# Side-chain requirements at an antibody interface with an L7Ae-like protein

The target was the 50S ribosomal protein L7Ae-like protein of a Bacillota bacterium, possibly a single domain of it: MSAALTRLKSSPDKVVGLKQTMKAVRRGQAEIVFMARDAEPHVLRDLQKLCEELAVPIEWVASMDELGTAAGIQVGSASAALLRSE

The starting binder was an antibody Fv with heavy and light variable domains: VH: QVQLVQSGAEVKKPGASVKVSCKASGYTFTDNLISWVRQAPGQGIEWMGWISPKYGVTNYAQKVQGRVTMTTDRSTSTAYMDLRSLRSDDTAVYYCARLELIYSSPNHVITSPDVWGQGTTVTVSS VL: DVVMTQSPLSLPVTLGQPASISCRSSQSVVNSNGDIYLNWFQQRPGQSPRRLIYKASNRDSGVPDRFSGSGSGTDFTLKISRVEAEDVGFYYCMQQLGPTATFGGGTKVEIK

Structure prediction before any mutation:
């Protein structure tokens, strides 16, 4: 498990799910974004483009199940973000 | 052909503000972040922050957080850096730079300053 | 913040001889997918910085092949195989992993 993913598991300052992740990135609130490799490419493509244009680092996670578990939810998730402390 | 042209030198007193402009040409202004750095006399380069012209999102270096405001005017393709409450240790050459998007591997992009303005000397003296 | 430490601070070199500049980061500037967020810049006297190397080892367009970059993780090197008179100036490494950037303190290259 990467250091970034370990932070996601333990941090209260996070969002989970595509809509919340997109919102955080668009508002400049995301420190790092996590994306699941097995999620549908079309969905991740828009989020990925936004992260690239705003220089937000992306941490890829093997599966939606792994990301959901790390984020502390009972279901898989395509994306999550750690929020900037400010 | 890509070019960043900055405003002229400024002399200021402590406590004043300065606003440096950076006019972009030769590319689509909203495609790239604009970064600002400064270089004090005889010193190295210090990063100050960046702004997205497309989204208006900013990110400031901790050392200048609270004293700096970065803005853009998309109609003139110009970025601005406004530094307030000036101190003598703010004396520096200020540079803007375009952050190129470098596509590294599938699903990965990095940013890197590829084009720099000519610099704007700001002198803060009592 | 990631601290970037360059050595040496001053590098006098005989014309035509090699030069080597070290840059060390306080933490890895390589993400989990192997992307390297390390740049090298040259600043000639009285001029703006110029990018030489991106991604640790990729020469920018128009940069002579006597310049090369190497390294990974936290340890990086810029080499000039044969120093020419126009190579005089300051050299800076820079990392930008994520939304922030930090520069090394610089290395002055001069002809002795």
């Amino acid at each position: 498990m990467s250091a970034a993913l370990t932070r996601l598991k333990s941090s209260p300052d996070k969002v989970v799910g595509l809509k919340q992740t997109m919102k955080a990135v668009r508002r400049g609130q995301a420190e790092i974004v996590f994306m699941a490799r097995d999620a549908e490419p079309h969905v991740l493509r828009d989020l990925q483009k936004l992260c690239e244009e705003l220089a937000v680092p992306i941490e890829w996670v093997a599966s939606m199940d792994e990301l959901g578990t790390a984020a502390g939810i009972q279901v898989g998730s395509a994306s999550a973000a750690l929020l900037r402390s400010e | 052909q890509v070019q960043l042209v900055q405003s002229g030198a400024e002399v200021k007193k402590p406590g004043a503000s300065v606003k440096v402009s950076c006019k972009a040409s030769g590319y689509t202004f909203t495609d790239n972040l604009i970064s600002w750095v400064r270089q004090a006399p005889g010193q190295g380069i210090e990063w100050m922050g960046w702004i997205s012209p497309k989204y208006g999102v900013t990110n400031y270096a901790q050392k200048v957080q609270g004293r700096v405001t970065m803005t853009t005017d998309r109609s003139t393709s110009t970025a601005y850096m406004d530094l307030r409450s000036l101190r003598s240790d703010d004396t520096a050459v200020y540079y803007c730079a375009r952050l190129e998007l470098i596509y590294s591997s599938p699903n990965h992009v990095i940013t890197s300053p590829d084009v720099w303005g000519q610099g704007t000397t700001v002198t803060v003296s009592s | 913040d990631v601290v970037m430490t360059q050595s040496p601070l001053s590098l006098p070199v005989t014309l035509g001889q090699p030069a080597s500049i070290s840059c060390r980061s306080s933490q890895s500037v390589v993400n989990s997918n192997g992307d390297i967020y390390l740049n090298w810049f040259q600043q000639r006297p009285g001029q703006s910085p110029r990018r030489l190397i991106y991604k640790a080892s990729n020469r920018d367009s128009g940069v002579p092949d006597r310049f090369s970059g190497s390294g990974s993780g936290t340890d990086f090197t810029l080499k000039i195989s044969r120093v020419e008179a126009e190579d005089v100036g300051f050299y800076y490494c820079m990392q930008q992993l994520g939304p922030t950037a930090t520069f090394g303190g610089g290395t002055k290259v001069e002809i002795k």

Residues are numbered sequentially along each chain, not by an antibody scheme. Binder residues are labelled heavy or light.

The site centred on a target helix bearing Gln48, Lys49, Leu50, Glu52, Glu53 and Leu54. Around it lay target Trp60 on a strand, and Ala55, Arg37 and Arg84 in loops. In the starting complex, CDR-H1 and CDR-H2 gathered around target Leu54, CDR-H3 reached Gln48, Glu52 and Trp60, and CDR-L1 hydrogen-bonded to Arg37 and Glu59.

All structures and effects were computed, so each verdict reflects a modelled interface rather than an assay. Each mutant was made from, and compared with, the best design up to that point, called the working design.

## CDR-H2 and CDR-H3 along the target helix

The first replacement was heavy Tyr55→Arg. This CDR-H2 tyrosine packed against target Leu50, Glu53 and Leu54 and hydrogen-bonded to Glu53. Predicted engagement of the target waned sharply, and the starting design was retained. The mutant could not be placed on the target with confidence. Arginine might in principle pair with glutamate, but it probably made a poor substitute for a ring lying against leucines.

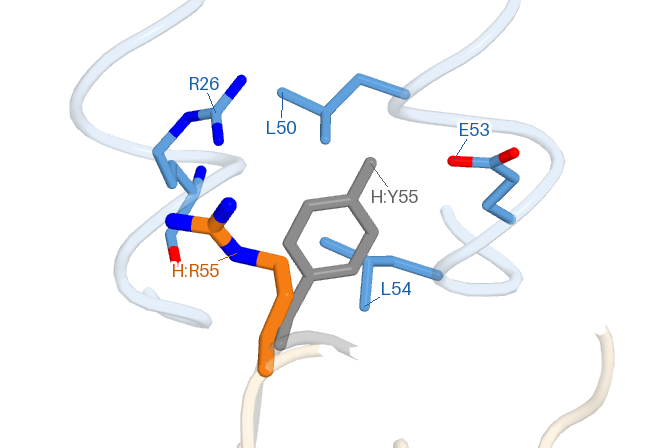
Heavy Tyr55→Arg laid onto the earlier pose beside target Arg26, Leu50, Glu53 and Leu54, with the old side chain gray, the new one orange and target residues blue. In every panel, a dashed line is a polar contact in that particular model; the text goes by what most predictions agree on, which may be fewer bonds.

Heavy Asn107→Gly removed a CDR-H3 side chain from a residue that packed against target Gln48 and Trp60 and made a backbone hydrogen bond to Gln48. The mutant was predicted to bind more strongly and became the working design. Glycine only grazed target Gln48, Ile58 and Trp60, and heavy Trp50 lost its packing on target Leu54. These contacts did not explain the gain, although glycine may have let the loop relax.

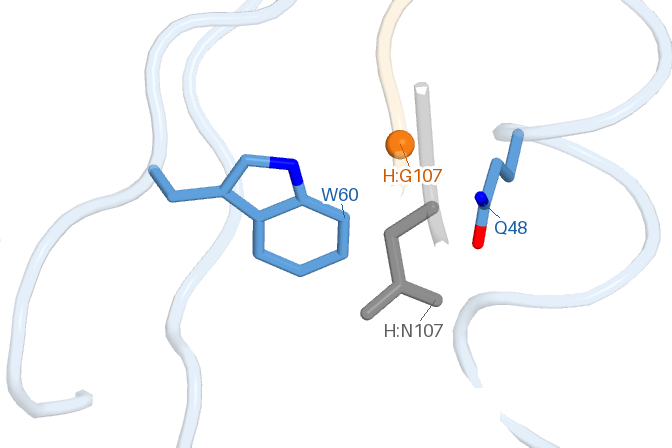
Heavy Asn107→Gly with target Gln48 and Trp60.

Heavy Thr111→Gln lengthened a CDR-H3 residue that rested against target Ala55. Computed affinity increased, and the replacement was carried forward. Glutamine kept that contact and added a hydrogen bond to the backbone of target Glu52. Heavy Trp50 regained target Leu54, while heavy Lys54 stopped packing on target Glu53. The longer amide probably reached a backbone group at the helix end that threonine could not.

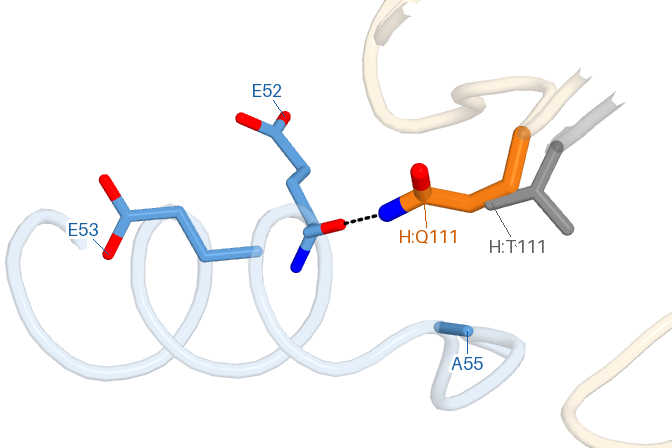
Heavy Thr111→Gln with target Glu52, Glu53 and Ala55.

Heavy Tyr103→Arg + Gly107→Asp introduced two charges into CDR-H3. The tyrosine had only brushed target Glu52, and the glycine lay loosely by Gln48, Glu52, Ile58 and Trp60. The model flagged an affinity gain, and both replacements joined Gln111 in the working design. Heavy Arg103 formed a salt bridge with target Glu52. Heavy Asp107 formed one with target Arg37, packed against Trp60 and made a backbone hydrogen bond to it, while heavy Pro106 gained a backbone hydrogen bond to target Gln48. Charge complementarity was the likely benefit, but neither replacement could be credited alone.

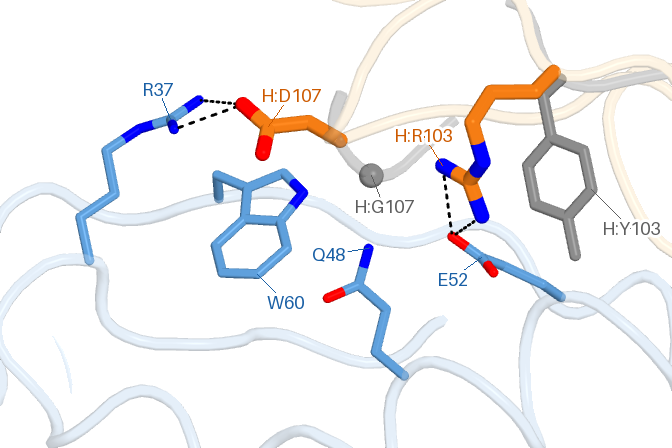
Heavy Tyr103→Arg + Gly107→Asp with target Arg37, Gln48, Glu52 and Trp60.

Heavy Pro106→Ser + Asp107→Ser altered the residues that held target Gln48, Arg37 and Trp60. With both serines in place, predicted binding fell, and the pair was not kept. Heavy Ser106 had no persistent contact, and Ser107 made only a backbone hydrogen bond to target Gln48. Loss of the salt bridge and Trp60 contacts, or of the rigidity of proline, could each have contributed.

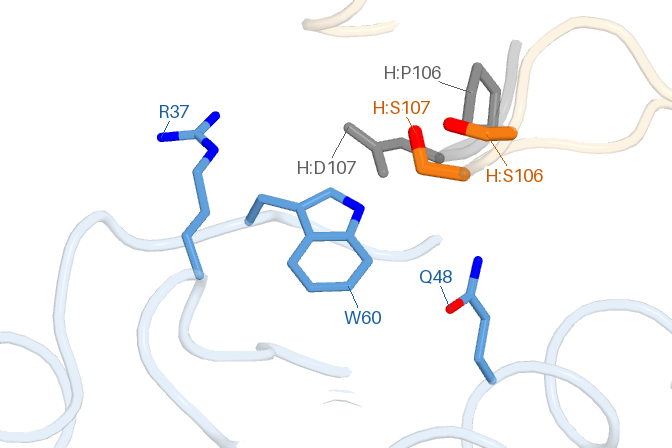
Heavy Pro106→Ser + Asp107→Ser with target Arg37, Gln48 and Trp60.

## The helix end and the adjoining loop

Heavy Tyr55→Trp + light Gly98→His enlarged the ring lying on target Leu50, Glu53 and Leu54, along with a CDR-L3 residue that skimmed Ala55 and Pro57. Modelled engagement weakened greatly, and the mutant was set aside. Tryptophan packed against target Arg26, Leu50 and Leu54 and still hydrogen-bonded to Glu53, whereas histidine found no stable partner. Heavy Asn59 lost its hydrogen bond to target Arg84, and heavy Leu101 its packing on target Glu53. The larger ring may have disturbed the fit, although its effect was not isolated.

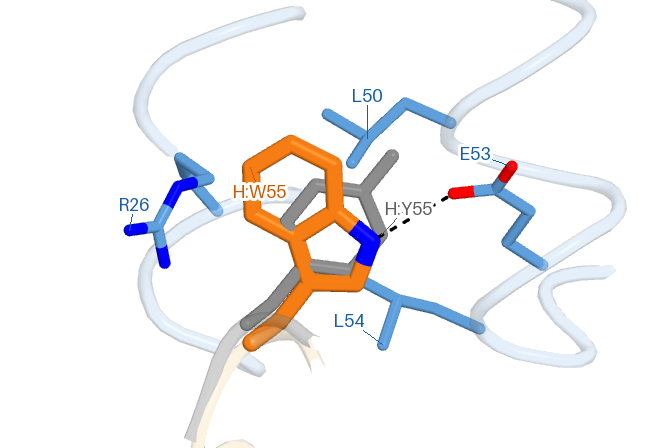
Heavy Tyr55→Trp with target Arg26, Leu50, Glu53 and Leu54.

Heavy Leu33→Arg placed a charge in CDR-H1, where leucine made only glancing contact with target Glu53, Leu54 and Ala55. The mutant was expected to bind far less strongly and was discarded. It adopted a different pose, with arginine hydrogen-bonded to the backbone of target Ala55 but close to the like charge of Arg84. The original pose apparently could not accommodate a long, charged side chain here.

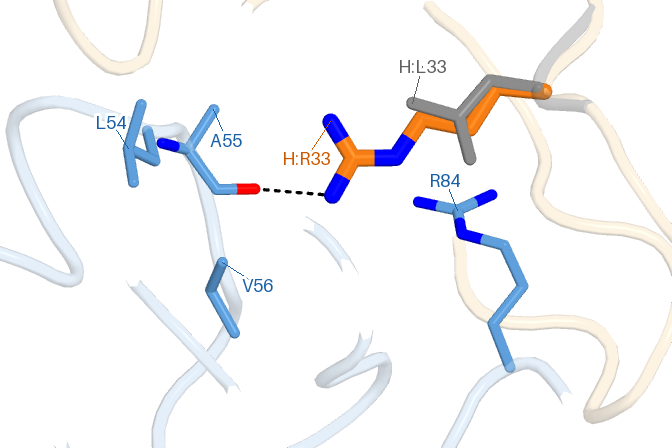
Heavy Leu33→Arg with target Leu54, Ala55, Val56 and Arg84, the old binder laid onto the new pose.

Heavy Leu101→Ala + light Pro99→His changed a CDR-H3 leucine that packed on target Glu53 and a CDR-L3 proline at the fringe of Ala55 and Pro57. Predicted affinity roughly matched that of the working design, which was retained. Alanine had no lasting contact, but histidine hydrogen-bonded to the backbone of target Ala30 and Glu31 and packed against Glu31, Val56, Pro57 and Arg84. Heavy Val57 also reached target Gly28. Either a gain offset a loss or neither replacement mattered much.

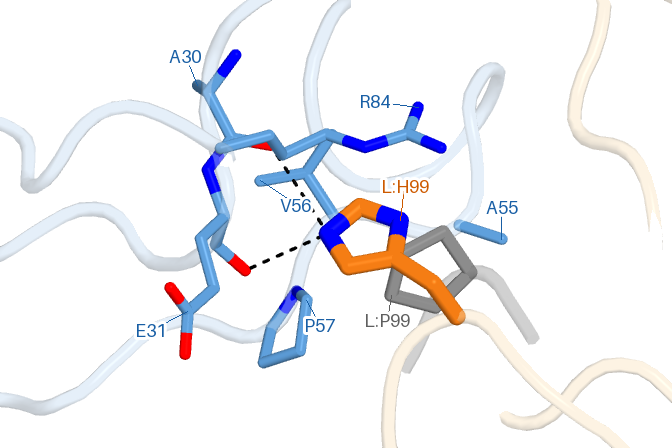
Light Pro99→His with target Ala30, Glu31, Ala55, Val56, Pro57 and Arg84.

Heavy Leu33→His + Leu101→Ala replaced the leucine bordering target Glu53, Leu54 and Ala55 and the one packed on Glu53. The prediction pointed to a large affinity loss, and the pair was dropped. Histidine hydrogen-bonded to the backbone of target Glu53, alanine made no steady contact, and the pose shifted. Heavy Val57 gained target Gly28, but the salt bridges from heavy Lys54 to target Glu53 and from heavy Arg103 to target Glu52 disappeared. Histidine was the likelier cause, since Ala101 had been tolerated in the preceding mutant, albeit with another partner.

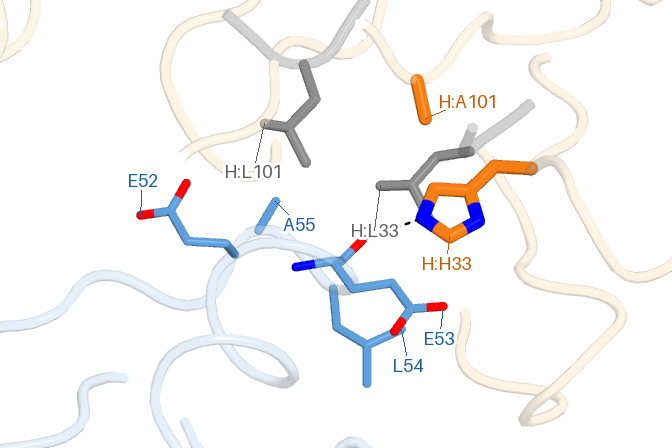
Heavy Leu33→His + Leu101→Ala with target Glu52, Glu53, Leu54 and Ala55.

Heavy Trp50→Ile reduced a CDR-H2 side chain that packed against target Leu54. With isoleucine in place, computed binding stayed about level, and tryptophan was kept. Isoleucine did not consistently reach the target, and heavy Leu101 lost contact with target Glu53. Both contacts thus seemed dispensable, perhaps because heavy Tyr55 and Val57 still covered target Leu54.

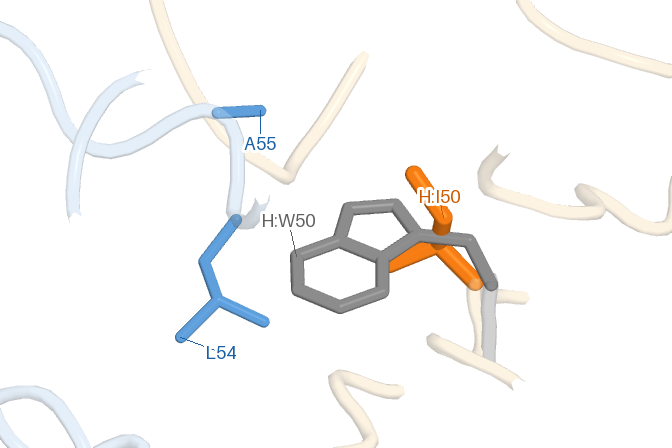
Heavy Trp50→Ile with target Leu54 and Ala55.

Light Gly98→Arg added a long, basic side chain where glycine had lightly touched target Ala55 and Pro57. Predicted engagement persisted essentially unchanged, and the replacement was not adopted. Arginine lay near the like-charged target Arg7. Heavy Trp50 gained packing on target Ala55, and heavy Asn59 lost its bond to target Arg84. This tolerance suggested a peripheral position, and pointed indirectly to heavy Trp55 as the problem in the earlier double mutant.

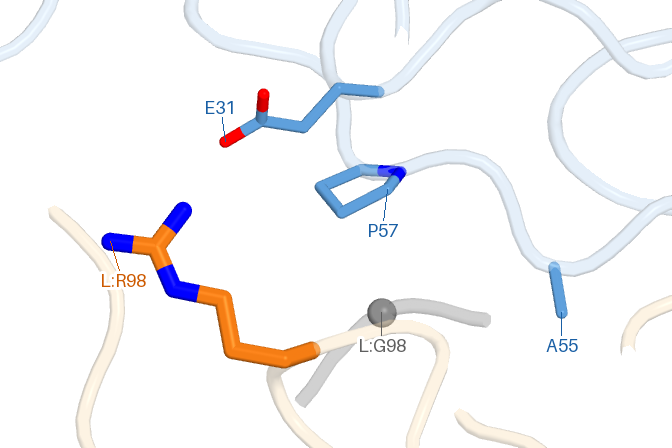
Light Gly98→Arg with target Glu31, Ala55 and Pro57.

## Heavy-chain contacts from target Glu52 to Ala55

Heavy Val57→Tyr + Gln111→Leu replaced a CDR-H2 valine on target Leu54 and the glutamine that bonded to the Glu52 backbone and packed on Ala55. The mutant was predicted to bind much less strongly and was rejected. No reliable pose emerged. Leucine could not supply the side-chain hydrogen bond, and tyrosine may have been too bulky, but the two effects could not be separated.

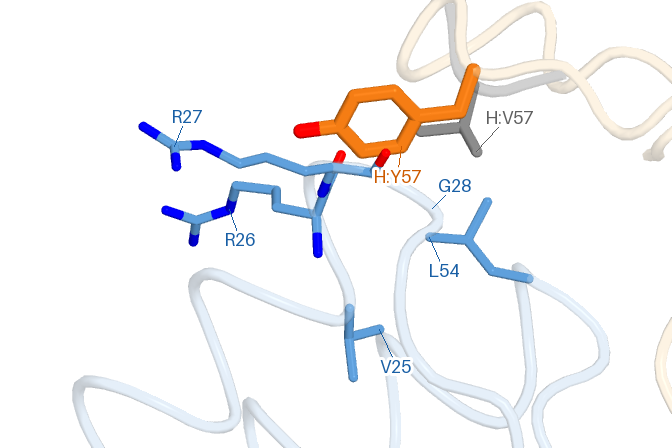
Heavy Val57→Tyr laid onto the earlier pose, with target Val25, Arg26, Arg27, Gly28 and Leu54.

Heavy Leu33→Lys returned to the leucine at the edge of target Glu53, Leu54 and Ala55. Computed affinity decreased steeply, so leucine remained. Lysine brushed the same residues, heavy Gln111 gained a hydrogen bond to the target Glu53 backbone, and heavy Asn59 lost its bond to target Arg84. These small changes hardly accounted for the loss. Together with the arginine and histidine mutants, it suggested that polar groups were costly here, possibly because they were partly buried beside target Leu54.

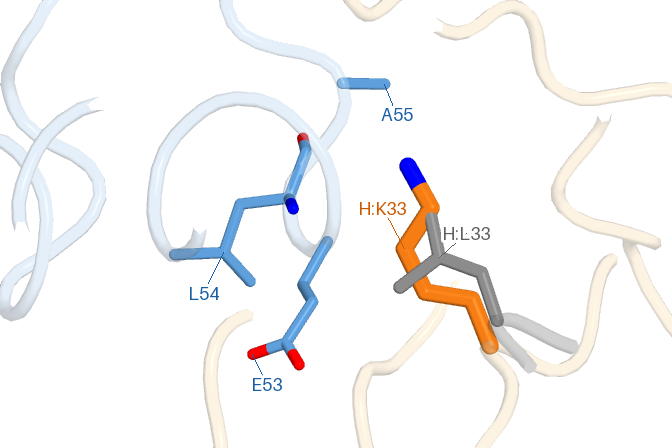
Heavy Leu33→Lys with target Glu53, Leu54 and Ala55.

Heavy Tyr55→Asp exchanged the ring on target Leu50, Glu53 and Leu54 for a short acid. The model signalled a severe affinity loss, and tyrosine was retained. The complex had no dependable pose. Aspartate offered little nonpolar surface and would probably have repelled target Glu53. Across the arginine, tryptophan and aspartate mutants, the position appeared to need an uncharged ring of about tyrosine's size.

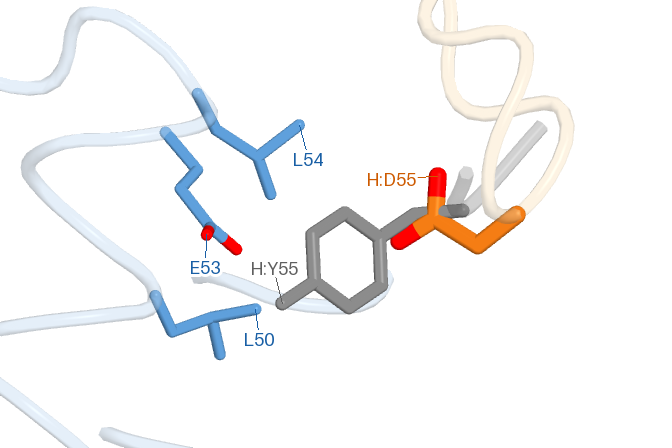
Heavy Tyr55→Asp laid onto the earlier pose, with target Leu50, Glu53 and Leu54.

Heavy His108→Pro + Gln111→Tyr altered a CDR-H3 histidine in marginal contact with target Ile58 and Trp60, and the glutamine on Glu52 and Ala55. With this pair in place, predicted binding fell markedly, and neither replacement was kept. Tyrosine preserved the hydrogen bond to the target Glu52 backbone and packed on Glu52 and Ala55, while proline had no steady contact. However, heavy Pro106 and Asp107 lost their backbone bonds to target Gln48 and Trp60, and heavy Leu101 left target Glu53. Proline may have distorted the loop, though tyrosine's bulk could also have displaced it.

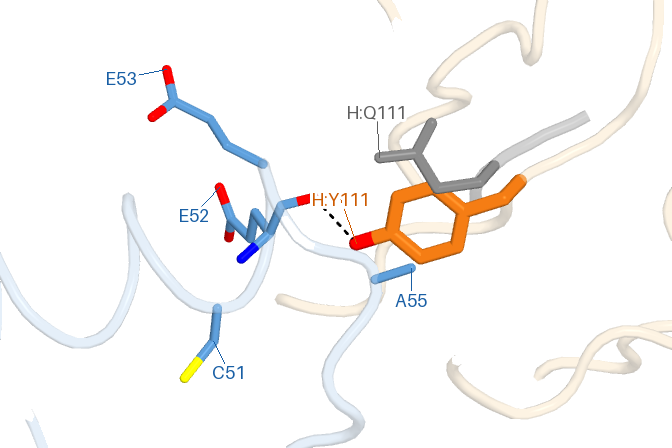
Heavy Gln111→Tyr with target Cys51, Glu52, Glu53 and Ala55.

## The CDR-H2 flank near target Leu54 and Arg84

Heavy Val57→Leu modestly enlarged the side chain packed on target Leu54. Modelled engagement remained much the same, and valine stayed. Leucine kept that contact and extended to target Gly28. Either aliphatic residue apparently covered the target leucine adequately.

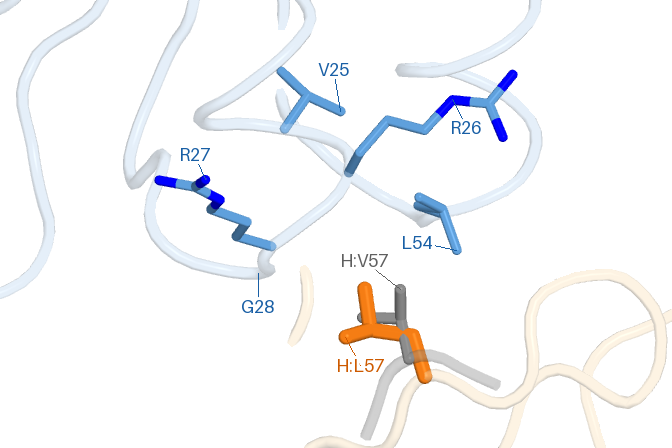
Heavy Val57→Leu with target Val25, Arg26, Arg27, Gly28 and Leu54.

Heavy Val57→Asp put a carboxylate at the same contact with target Leu54. The mutant was expected to bind far more weakly and was not pursued. Aspartate made no sustained contact, the pose shifted, and heavy Asn59 lost its bond to target Arg84. The likely cause was the cost of stripping water from a charge facing a nonpolar surface.

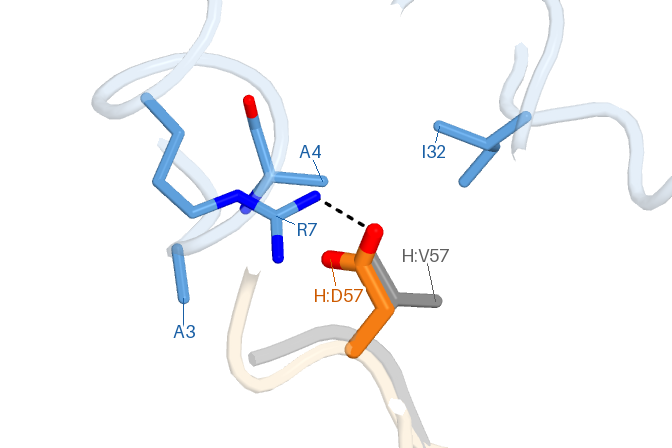
Heavy Val57→Asp with target Ala3, Ala4, Arg7 and Ile32, the old binder laid onto the new pose.

Heavy Asn59→Tyr replaced the CDR-H2 residue that hydrogen-bonded to target Arg84. Predicted affinity was comparable to that of the working design, which was kept. Tyrosine maintained a hydrogen bond to Arg84 and also packed against it. The added contact brought no evident benefit, consistent with a permissive position at the rim.

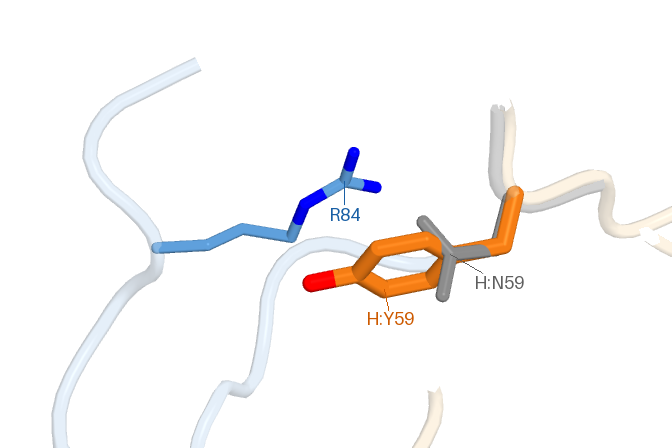
Heavy Asn59→Tyr with target Arg84.

## The resulting interface

The best design carried heavy Tyr103→Arg + Asn107→Asp + Thr111→Gln, all in CDR-H3. Its interface was modelled with confidence, and it was predicted to bind far better than the starting Fv.

Its sequence was: VH: QVQLVQSGAEVKKPGASVKVSCKASGYTFTDNLISWVRQAPGQGIEWMGWISPKYGVTNYAQKVQGRVTMTTDRSTSTAYMDLRSLRSDDTAVYYCARLELIRSSPDHVIQSPDVWGQGTTVTVSS VL: DVVMTQSPLSLPVTLGQPASISCRSSQSVVNSNGDIYLNWFQQRPGQSPRRLIYKASNRDSGVPDRFSGSGSGTDFTLKISRVEAEDVGFYYCMQQLGPTATFGGGTKVEIK

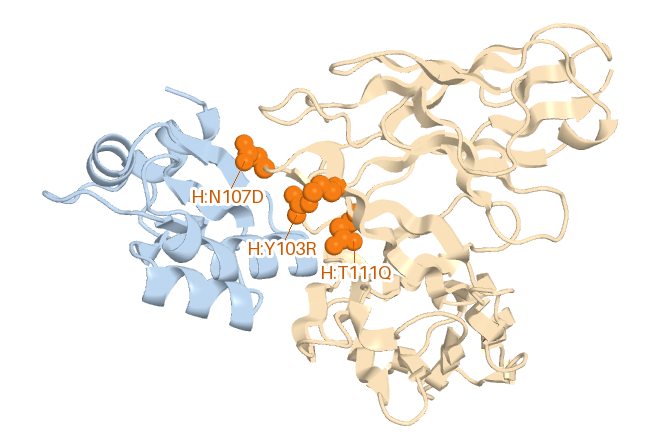
The whole final complex, with the target pale blue, the binder pale orange and the side chains that differ from the start as orange spheres.

The predictions favored a binder that covered target Leu50 and Leu54 with uncharged side chains of suitable size: tyrosine at heavy 55, also bonding to target Glu53, valine or leucine at heavy 57, and leucine at heavy 33. In CDR-H3 they favored glutamine at heavy 111 to reach the target Glu52 backbone, and the combination of heavy Arg103 and Asp107 opposite target Glu52 and Arg37. Heavy Pro106 and His108 were best left in place, as both mutants that altered them lost contacts with target Trp60 and weakened in the model.

Heavy 50 and 59 and light 98 tolerated the single replacements tried, as heavy 101 and light 99 did jointly, but extra contacts at the rim brought no clear predicted gain. The changes to avoid were charged residues at heavy 33, 55 or 57 and, less certainly because they came in pairs, histidine at heavy 33, larger rings at heavy 55 or 57, and leucine or tyrosine at heavy 111. Charge was favored where it met an opposite charge, and disfavored around target Leu54.